# Nanobody substitutions against an Actinomadura madurae acetyltransferase

The target is an acetyltransferase (GNAT) family protein from Actinomadura madurae.

Target sequence: MSPASPHFCFVADADGGPVGFVTGMVGPIGLFENRAGRIEDLFVLPAHRRRGLATELVDAAVAELGRRGVVVYNVEVPHDWRAGLAFWRRRRHWKQDAVVFSRYD

Starting nanobody, numbered sequentially along the chain: QVQLQESGGGLVQAGGSLRLSCAASRSISDSSRTNWYRQPPGMQRELVATIDSDGDTDYADSVKGRFTISRDRARNTVYLQMNSLKPEDTGVYYCNALLLNFELRVIRSYWGQGTQVTVSS

Structure prediction before any mutation:
């Protein structure tokens, strides 16, 4: 394993193969320097959804961020993605905190 | 590897009770979620109850108030207490465990072989 990468990944393995994953990283967010963390990707194959895998993946990511000394945890959820918003609004300890504006050229 | 074995199924009259057990072959890590699913005749498998690593539970609407999931960590066993059984509860009941291996950075899903529950009217 390489020296301290800011990134991590956990894989959900079911039925003999990978069916989902979560990625995240530690990095500076404003005044938090390297004590902030993000969950960047969360994916579970459609056939394996609603089985608690996304929850377990998030819990693993949060545990990893906690072990790295993170004091603030972030995730960005597309505003028009109803299932993602519902999932994150049900998570204990997570609050809808900010709005992101994007520019595409 | 973990092996899961369900037991406690059988034939029961409507209104009766059964307690299902799901025994794991070895100690389950602190980071686990255990689910009970059922497959009614001719239908797809459906989630019935779940218990997460913190002990928080959730239930399908069709079984709320009648079924209770619980865990005995010392015995590596999860239970499903099924009360006020109805004919529509008939099906094969499966135990499913999601286990985190933190060192490998993998969550693995394990299934039991299933136990038949038949509720006669």
């Amino acid at each position: 394993m390489s020296p301290a990468s800011p990134h991590f990944c956990f894989v959900a393995d079911a039925d003999g193969g990978p069916v989902g994953f979560v990625t995240g990283m530690v990095g500076p967010i404003g005044l938090f320097e390297n004590r902030a963390g993000r969950i960047e990707d969360l994916f579970v194959l459609p056939a394996h959804r609603r089985r608690g895998l996304a929850t377990e993946l998030v819990d693993a990511a949060v545990a990893e961020l906690g072990r790295r000394g993170v004091v603030v945890y972030n995730v960005e959820v597309p505003h028009d993605w109803r299932a993602g918003l519902a999932f994150w609004r049900r998570r204990r300890h997570w609050k809808q905190d900010a709005v992101v504006f994007s520019r595409y050229d | 590897q973990v092996q899961l074995q369900e037991s406690g199924g059988g034939l029961v009259q409507a209104g009766g009770s059964l307690r299902l057990s799901c025994a794991a072959s070895r100690s389950i890590s602190d980071s686990s979620r255990t689910n009970w699913y059922r497959q009614p005749p001719g239908m797809q498998r459906e989630l019935v109850a779940t218990i997460d690593s913190d002990g928080d539970t959730d239930y399908a609407d069709s079984v709320k108030g009648r079924f209770t999931i619980s865990r005995d960590r010392a015995r590596n066993t999860v239970y499903l207490q099924m009360n006020s059984l109805k004919p529509e509860d008939t099906g094969v009941y499966y135990c499913n465990a999601l286990l985190l291996n933190f060192e490998l950075r993998v969550i693995r899903s394990y299934w039991g072989q299933g136990t038949q529950v038949t509720v006669s009217s």

All structures and binding outcomes here come from computational prediction, not measurement.

## CDR3 along the target's strand

The starting design is the first incumbent. Its Arg108, in CDR3, forms a salt bridge with target Asp13. If R108K were made, would binding suffer?

Prediction: No, it would hold about steady. Lysine keeps the positive charge but only grazes Asp13, suggesting that this bridge is not essential. The incumbent stays.

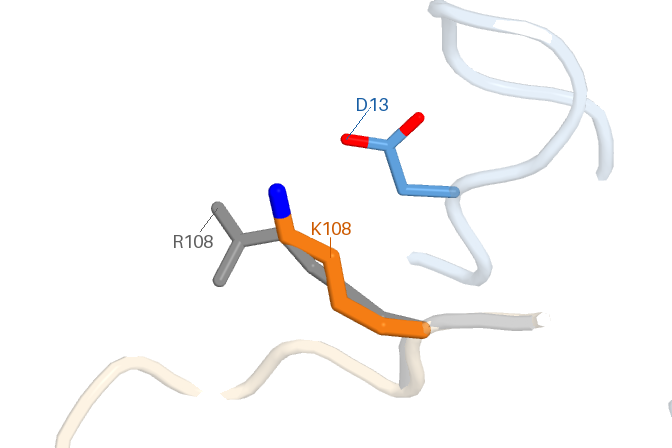
R108K near target Asp13, with the old side chain gray, the new one orange and the target blue. In every panel, a dashed line is a polar contact in that particular model; the discussion ignores those that don't recur across predictions.

Binder Val106 brushes target Phe10, Val11 and Asp13. Binder Ile107 makes backbone hydrogen bonds with Val11 and Asp13 and rests against target Ala12, Glu56 and Leu57. Does V106T+I107L damage binding?

Prediction: It doesn't; binding is stable. Both new residues keep the old contacts, probably because each resembles its predecessor in size. Neither substitution is carried forward.

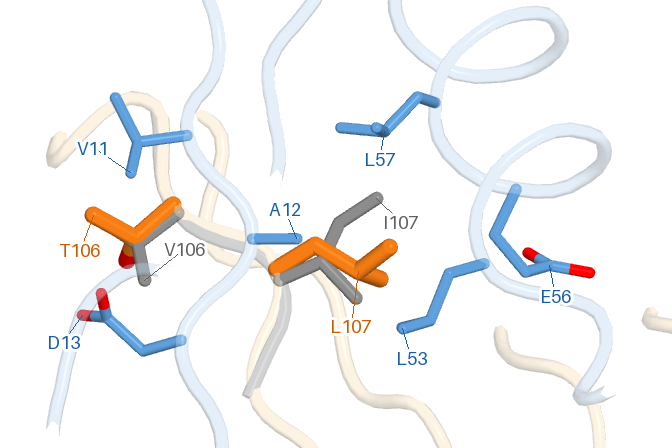
V106T+I107L with target Val11, Ala12, Asp13, Leu53, Glu56 and Leu57.

Binder Ile107 reaches from Ala12 on the target's strand to Glu56 and Leu57 on its helix. How does I107A change affinity?

Prediction: It probably lowers it sharply, and no reliable bound arrangement emerges. Alanine can make the same backbone bonds, so the likely problem is the space its methyl group leaves unfilled. Leucine, with isoleucine's bulk, is tolerated here. The incumbent stays.

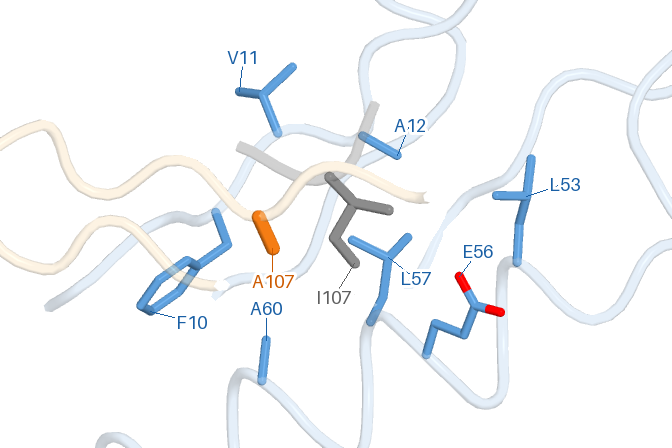
I107A with target Phe10, Val11, Ala12, Leu53, Glu56, Leu57 and Ala60.

Binder Ser109 makes a backbone hydrogen bond with target Asp13 and lies against Ala14. Is binding preserved, improved or reduced following S109E?

Prediction: Improved. Glutamate retains those contacts and adds a salt bridge with target Arg51, which apparently outweighs having the like charge of target Asp15 nearby. This design becomes the incumbent.

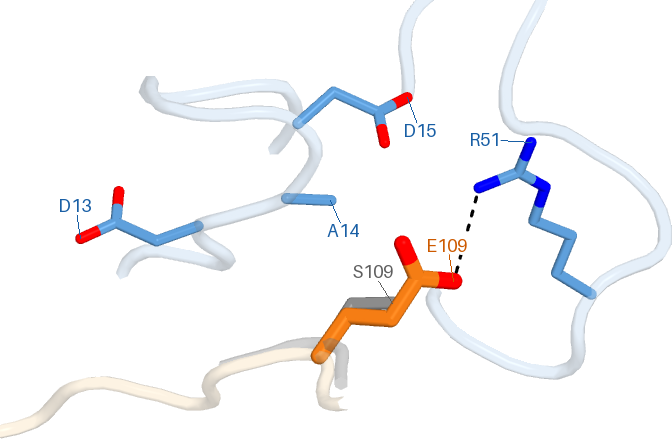
S109E with target Asp13, Ala14, Asp15 and Arg51.

## Salt bridges and polar contacts

In the binder's CDR1, Arg33 lies against target Gly52 and Glu56 and pairs with Glu56's charge. Binder Arg108 pairs with target Asp13. If R33L+R108K went in, would the complex be more or less stable?

Prediction: Much less stable, with no trustworthy placement of the binder. Since R108K alone is neutral in the starting design, R33L is the likelier cause: leucine offers no partner for the acidic Glu56. The incumbent stays.

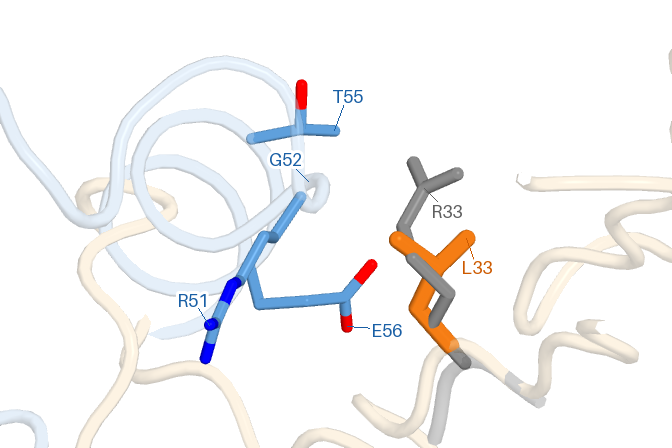
R33L, laid onto the earlier design's pose, with target Arg51, Gly52, Thr55 and Glu56.

Binder Ser53, in CDR2, hydrogen-bonds to target Asp59, while binder Glu109 bridges to target Arg51. If S53T+E109Q were made, would binding suffer?

Prediction: Yes, severely, and the docking becomes uncertain. Neutral glutamine cannot form the salt bridge, but the starting design docks without it, so threonine's added methyl group may also interfere. The effects cannot be separated, and neither substitution is kept.

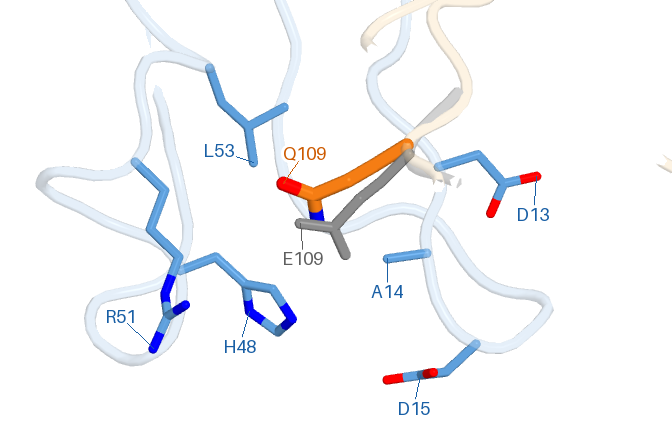
E109Q with target Asp13, Ala14, Asp15, His48, Arg51 and Leu53.

Binder Asp56, in CDR2, pairs with target Arg92. Binder Arg105, in CDR3, leans on target Phe10, bonds to the Val11 backbone and pairs with Glu64, though target Arg67 and Arg68 are close. Does D56W+R105V damage binding?

Prediction: It does; binding suffers greatly, and no dependable complex emerges. Both substitutions remove a salt-bridging charge, and valine also lacks arginine's reach. Either could be responsible. The incumbent stays.

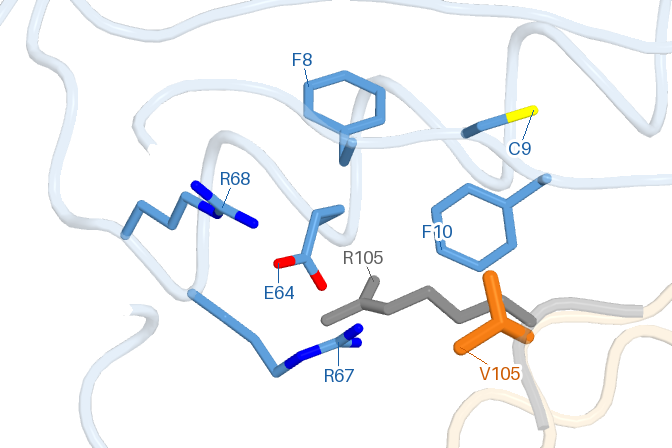
R105V with target Phe8, Cys9, Phe10, Glu64, Arg67 and Arg68.

## The CDR1 and CDR2 periphery

In the incumbent, binder Asn35 only skims target Arg51, and binder Asp52 only skims target Glu56. How does N35S+D52P change affinity?

Prediction: It probably raises it. Neither new residue contacts the target consistently, so the contacts offer little explanation. Removing an acid near Glu56 or stiffening CDR2 with proline might help, but neither substitution is tested alone. Both enter the incumbent.

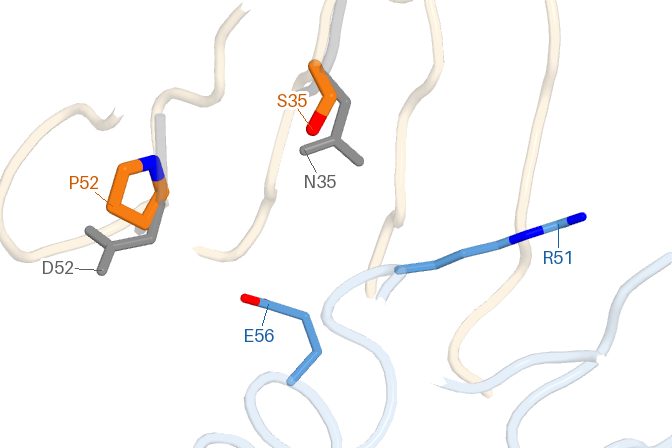
N35S+D52P with target Arg51 and Glu56.

Binder Gly55, in CDR2, has no lasting contact with the target. Is binding preserved, improved or reduced following G55Y?

Prediction: Reduced. Tyrosine gains only a glancing contact with target Arg92. Glycine permits backbone angles that other residues resist, so the loop may be strained for little return. The incumbent keeps Gly55.

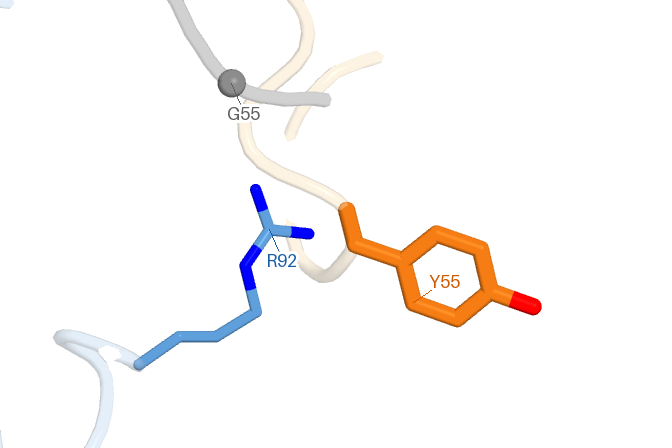
G55Y near target Arg92, with the old binder laid onto the new pose.

## CDR3 near target Arg51 and Leu53

Binder Leu98 sits against target Gly52, Leu53 and Glu56, while binder Asn96 makes no regular target contact. If N96S+L98Y went in, would the complex be more or less stable?

Prediction: Less stable. Tyr98 meets Arg51, Leu53 and Glu56, and Ser96 stays clear of the target. These contacts do not account for the decline, which could come from either substitution. The incumbent stays.

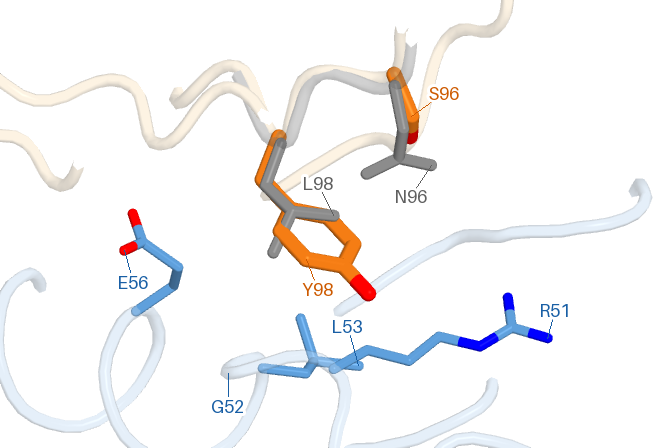
N96S+L98Y with target Arg51, Gly52, Leu53 and Glu56.

Binder Leu99, next to Leu98 and its contacts with target Gly52, Leu53 and Glu56, does not engage the target. If L98Y+L99V were made, would binding suffer?

Prediction: No, it would improve. Tyr98 lies against Arg51 and Leu53, where an aromatic ring can suit both arginine's flat charged group and a hydrophobic neighbor. Val99 remains out of contact. Tyrosine appears in this design and the previous one, so the accompanying substitution evidently matters, perhaps through the shape of CDR3. This pair joins the incumbent.

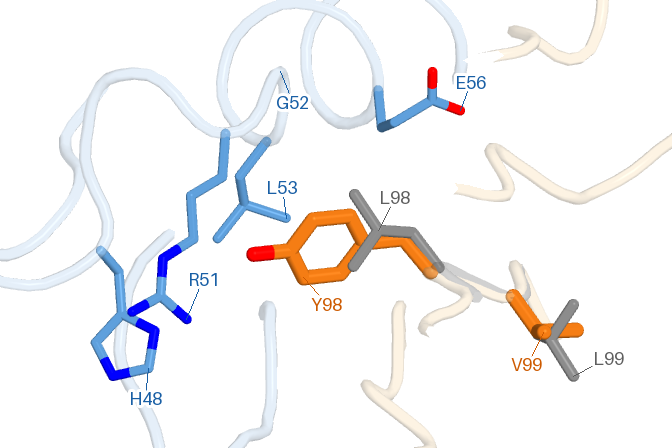
L98Y+L99V with target His48, Arg51, Gly52, Leu53 and Glu56.

## CDR1 Ser32 and the hydrophobic residues of CDR3

Binder Ser32 grazes target Glu56. Binder Phe102 covers target Phe10 and the helix residues Ala63, Glu64 and Arg67. Does S32D+F102L damage binding?

Prediction: It does, heavily. Leu102 keeps Phe10 and Arg67 but loses Ala63 and Glu64. Asp32 still grazes Glu56, now with a like charge, and binder Tyr98 gains contact with Glu56. Reduced coverage and repulsion are both plausible causes. The incumbent stays.

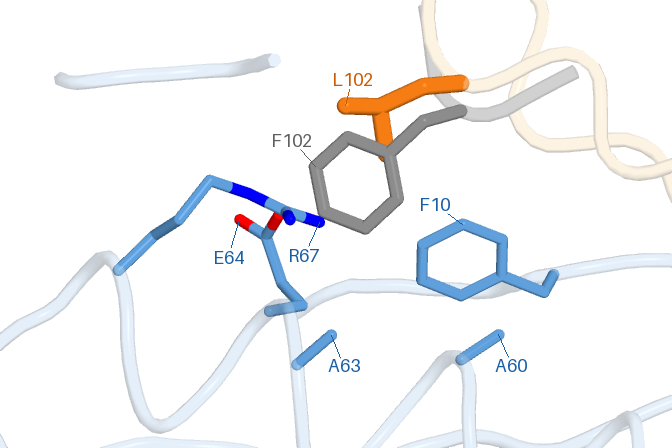
F102L with target Phe10, Ala60, Ala63, Glu64 and Arg67.

Binder Leu100 nestles against target Phe10 and Ala60, beside Phe102 and its contacts with the same strand and helix. How does L100I+F102Y change affinity?

Prediction: It probably lowers it. Ile100 keeps leucine's contacts, while Tyr102 meets Phe10, Ala60 and Ala63 but loses Glu64 and Arg67. The added hydroxyl may shift the ring, though isoleucine's different branching could also matter. Neither is kept.

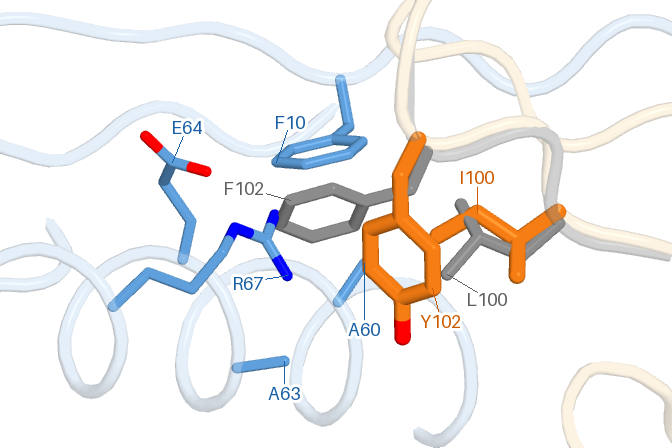
L100I+F102Y with target Phe10, Ala60, Ala63, Glu64 and Arg67.

Binder Ser32 has only its faint contact with target Glu56. Is binding preserved, improved or reduced following S32L?

Prediction: Greatly reduced. Leu32 has no consistent target contact, and so small a contact change does not explain the drop. A small polar residue may support the shape of CDR1 next to binder Arg33. This also makes S32D a stronger suspect in the earlier pair. The incumbent stays.

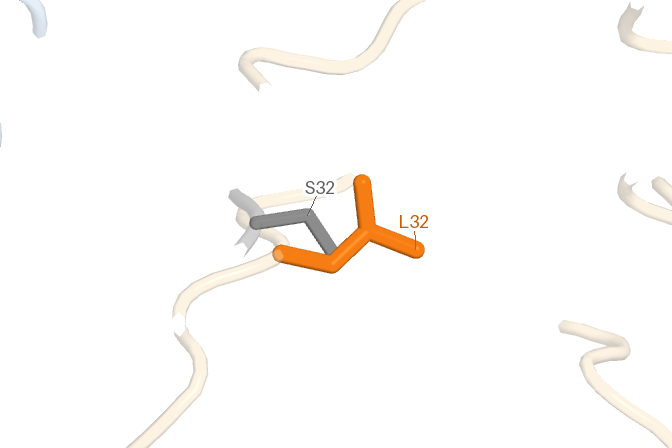
S32L, with no target residue close enough to be drawn.

Binder Leu100 and Phe102 share target Phe10 and together touch the helix from Ala60 to Arg67. If L100M+F102W went in, would the complex be more or less stable?

Prediction: Less stable. Met100 keeps Phe10 but loses Ala60. Trp102, like tyrosine, touches Phe10, Ala60 and Ala63 while giving up Glu64 and Arg67. Larger rings may fit this surface less well, although methionine could share the responsibility. The incumbent stays.

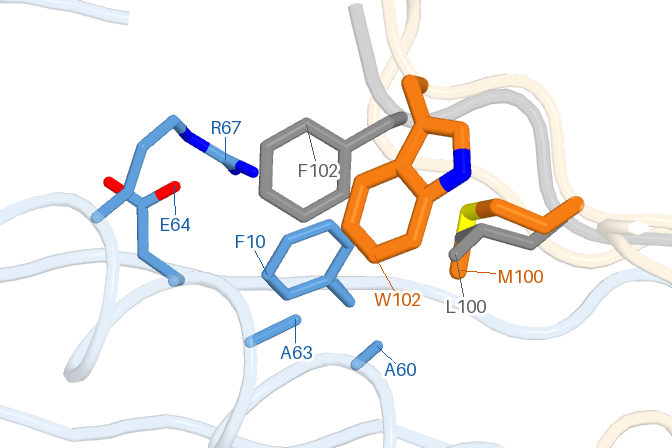
L100M+F102W with target Phe10, Ala60, Ala63, Glu64 and Arg67.

Binder Ser32 brushes target Glu56, and binder Ile107 pairs with the target's strand while touching Ala12, Glu56 and Leu57. If S32Y+I107L were made, would binding suffer?

Prediction: Yes, severely. Leu107 keeps isoleucine's contacts and Tyr32 still only brushes Glu56, but the surroundings rearrange. The salt bridges from binder Arg33 to Glu56 and binder Glu109 to target Arg51 vanish, as does binder Tyr98's contact with Arg51. Binder Arg33 and Thr50 now engage Arg51, and binder Ser53 makes a backbone hydrogen bond with Glu56. Because I107L is tolerated in an earlier design, S32Y is the likelier cause. The incumbent stays.

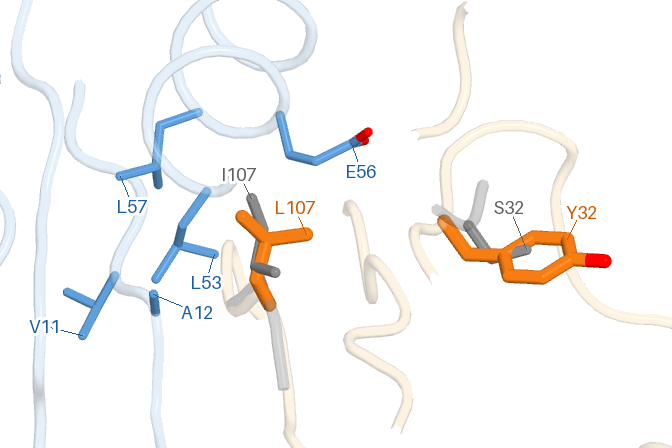
S32Y+I107L with target Val11, Ala12, Leu53, Glu56 and Leu57.

## The whole interface

The best design carries N35S+D52P+L98Y+L99V+S109E. It is predicted to bind far better than the starting design, with a confidently modelled interface.

Final sequence: QVQLQESGGGLVQAGGSLRLSCAASRSISDSSRTSWYRQPPGMQRELVATIPSDGDTDYADSVKGRFTISRDRARNTVYLQMNSLKPEDTGVYYCNAYVLNFELRVIREYWGQGTQVTVSS

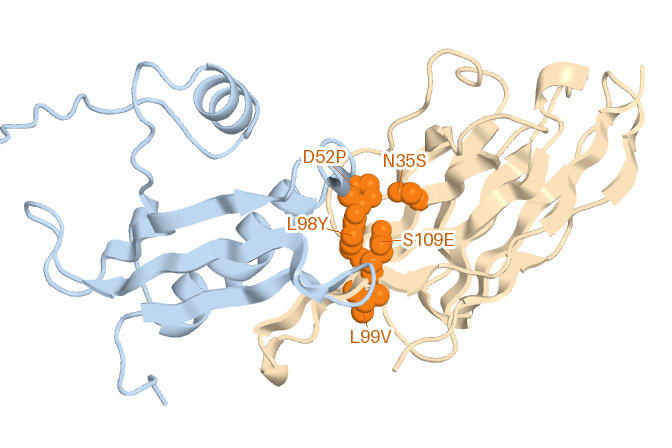
The final complex, with the target pale blue, the binder pale orange and the side chains that differ from the start as orange spheres.

The predictions favor a CDR3 that pairs its backbone with target Val11 and Asp13 through binder positions 105, 107 and 109, while hydrophobic side chains cover the strand and neighboring helix. Position 107 wants the bulk of isoleucine or leucine, and alanine should be avoided. Leu100 and Phe102 are the best combination tried around target Phe10, although their replacements are tested only in pairs. Tyr98 suits target Arg51 and Leu53 when accompanied by Asn96 and Val99.

Around this core, the predictions favor complementary charges: binder Arg33 for target Glu56, Glu109 for target Arg51 and, less certainly, Arg105 for target Glu64. Position 108 accepts arginine or lysine. They also favor Ser35 with Pro52, and keeping Ser32 and Gly55. Avoid enlarging those last two residues: they hardly meet the target, yet every design that replaces them is predicted to bind worse.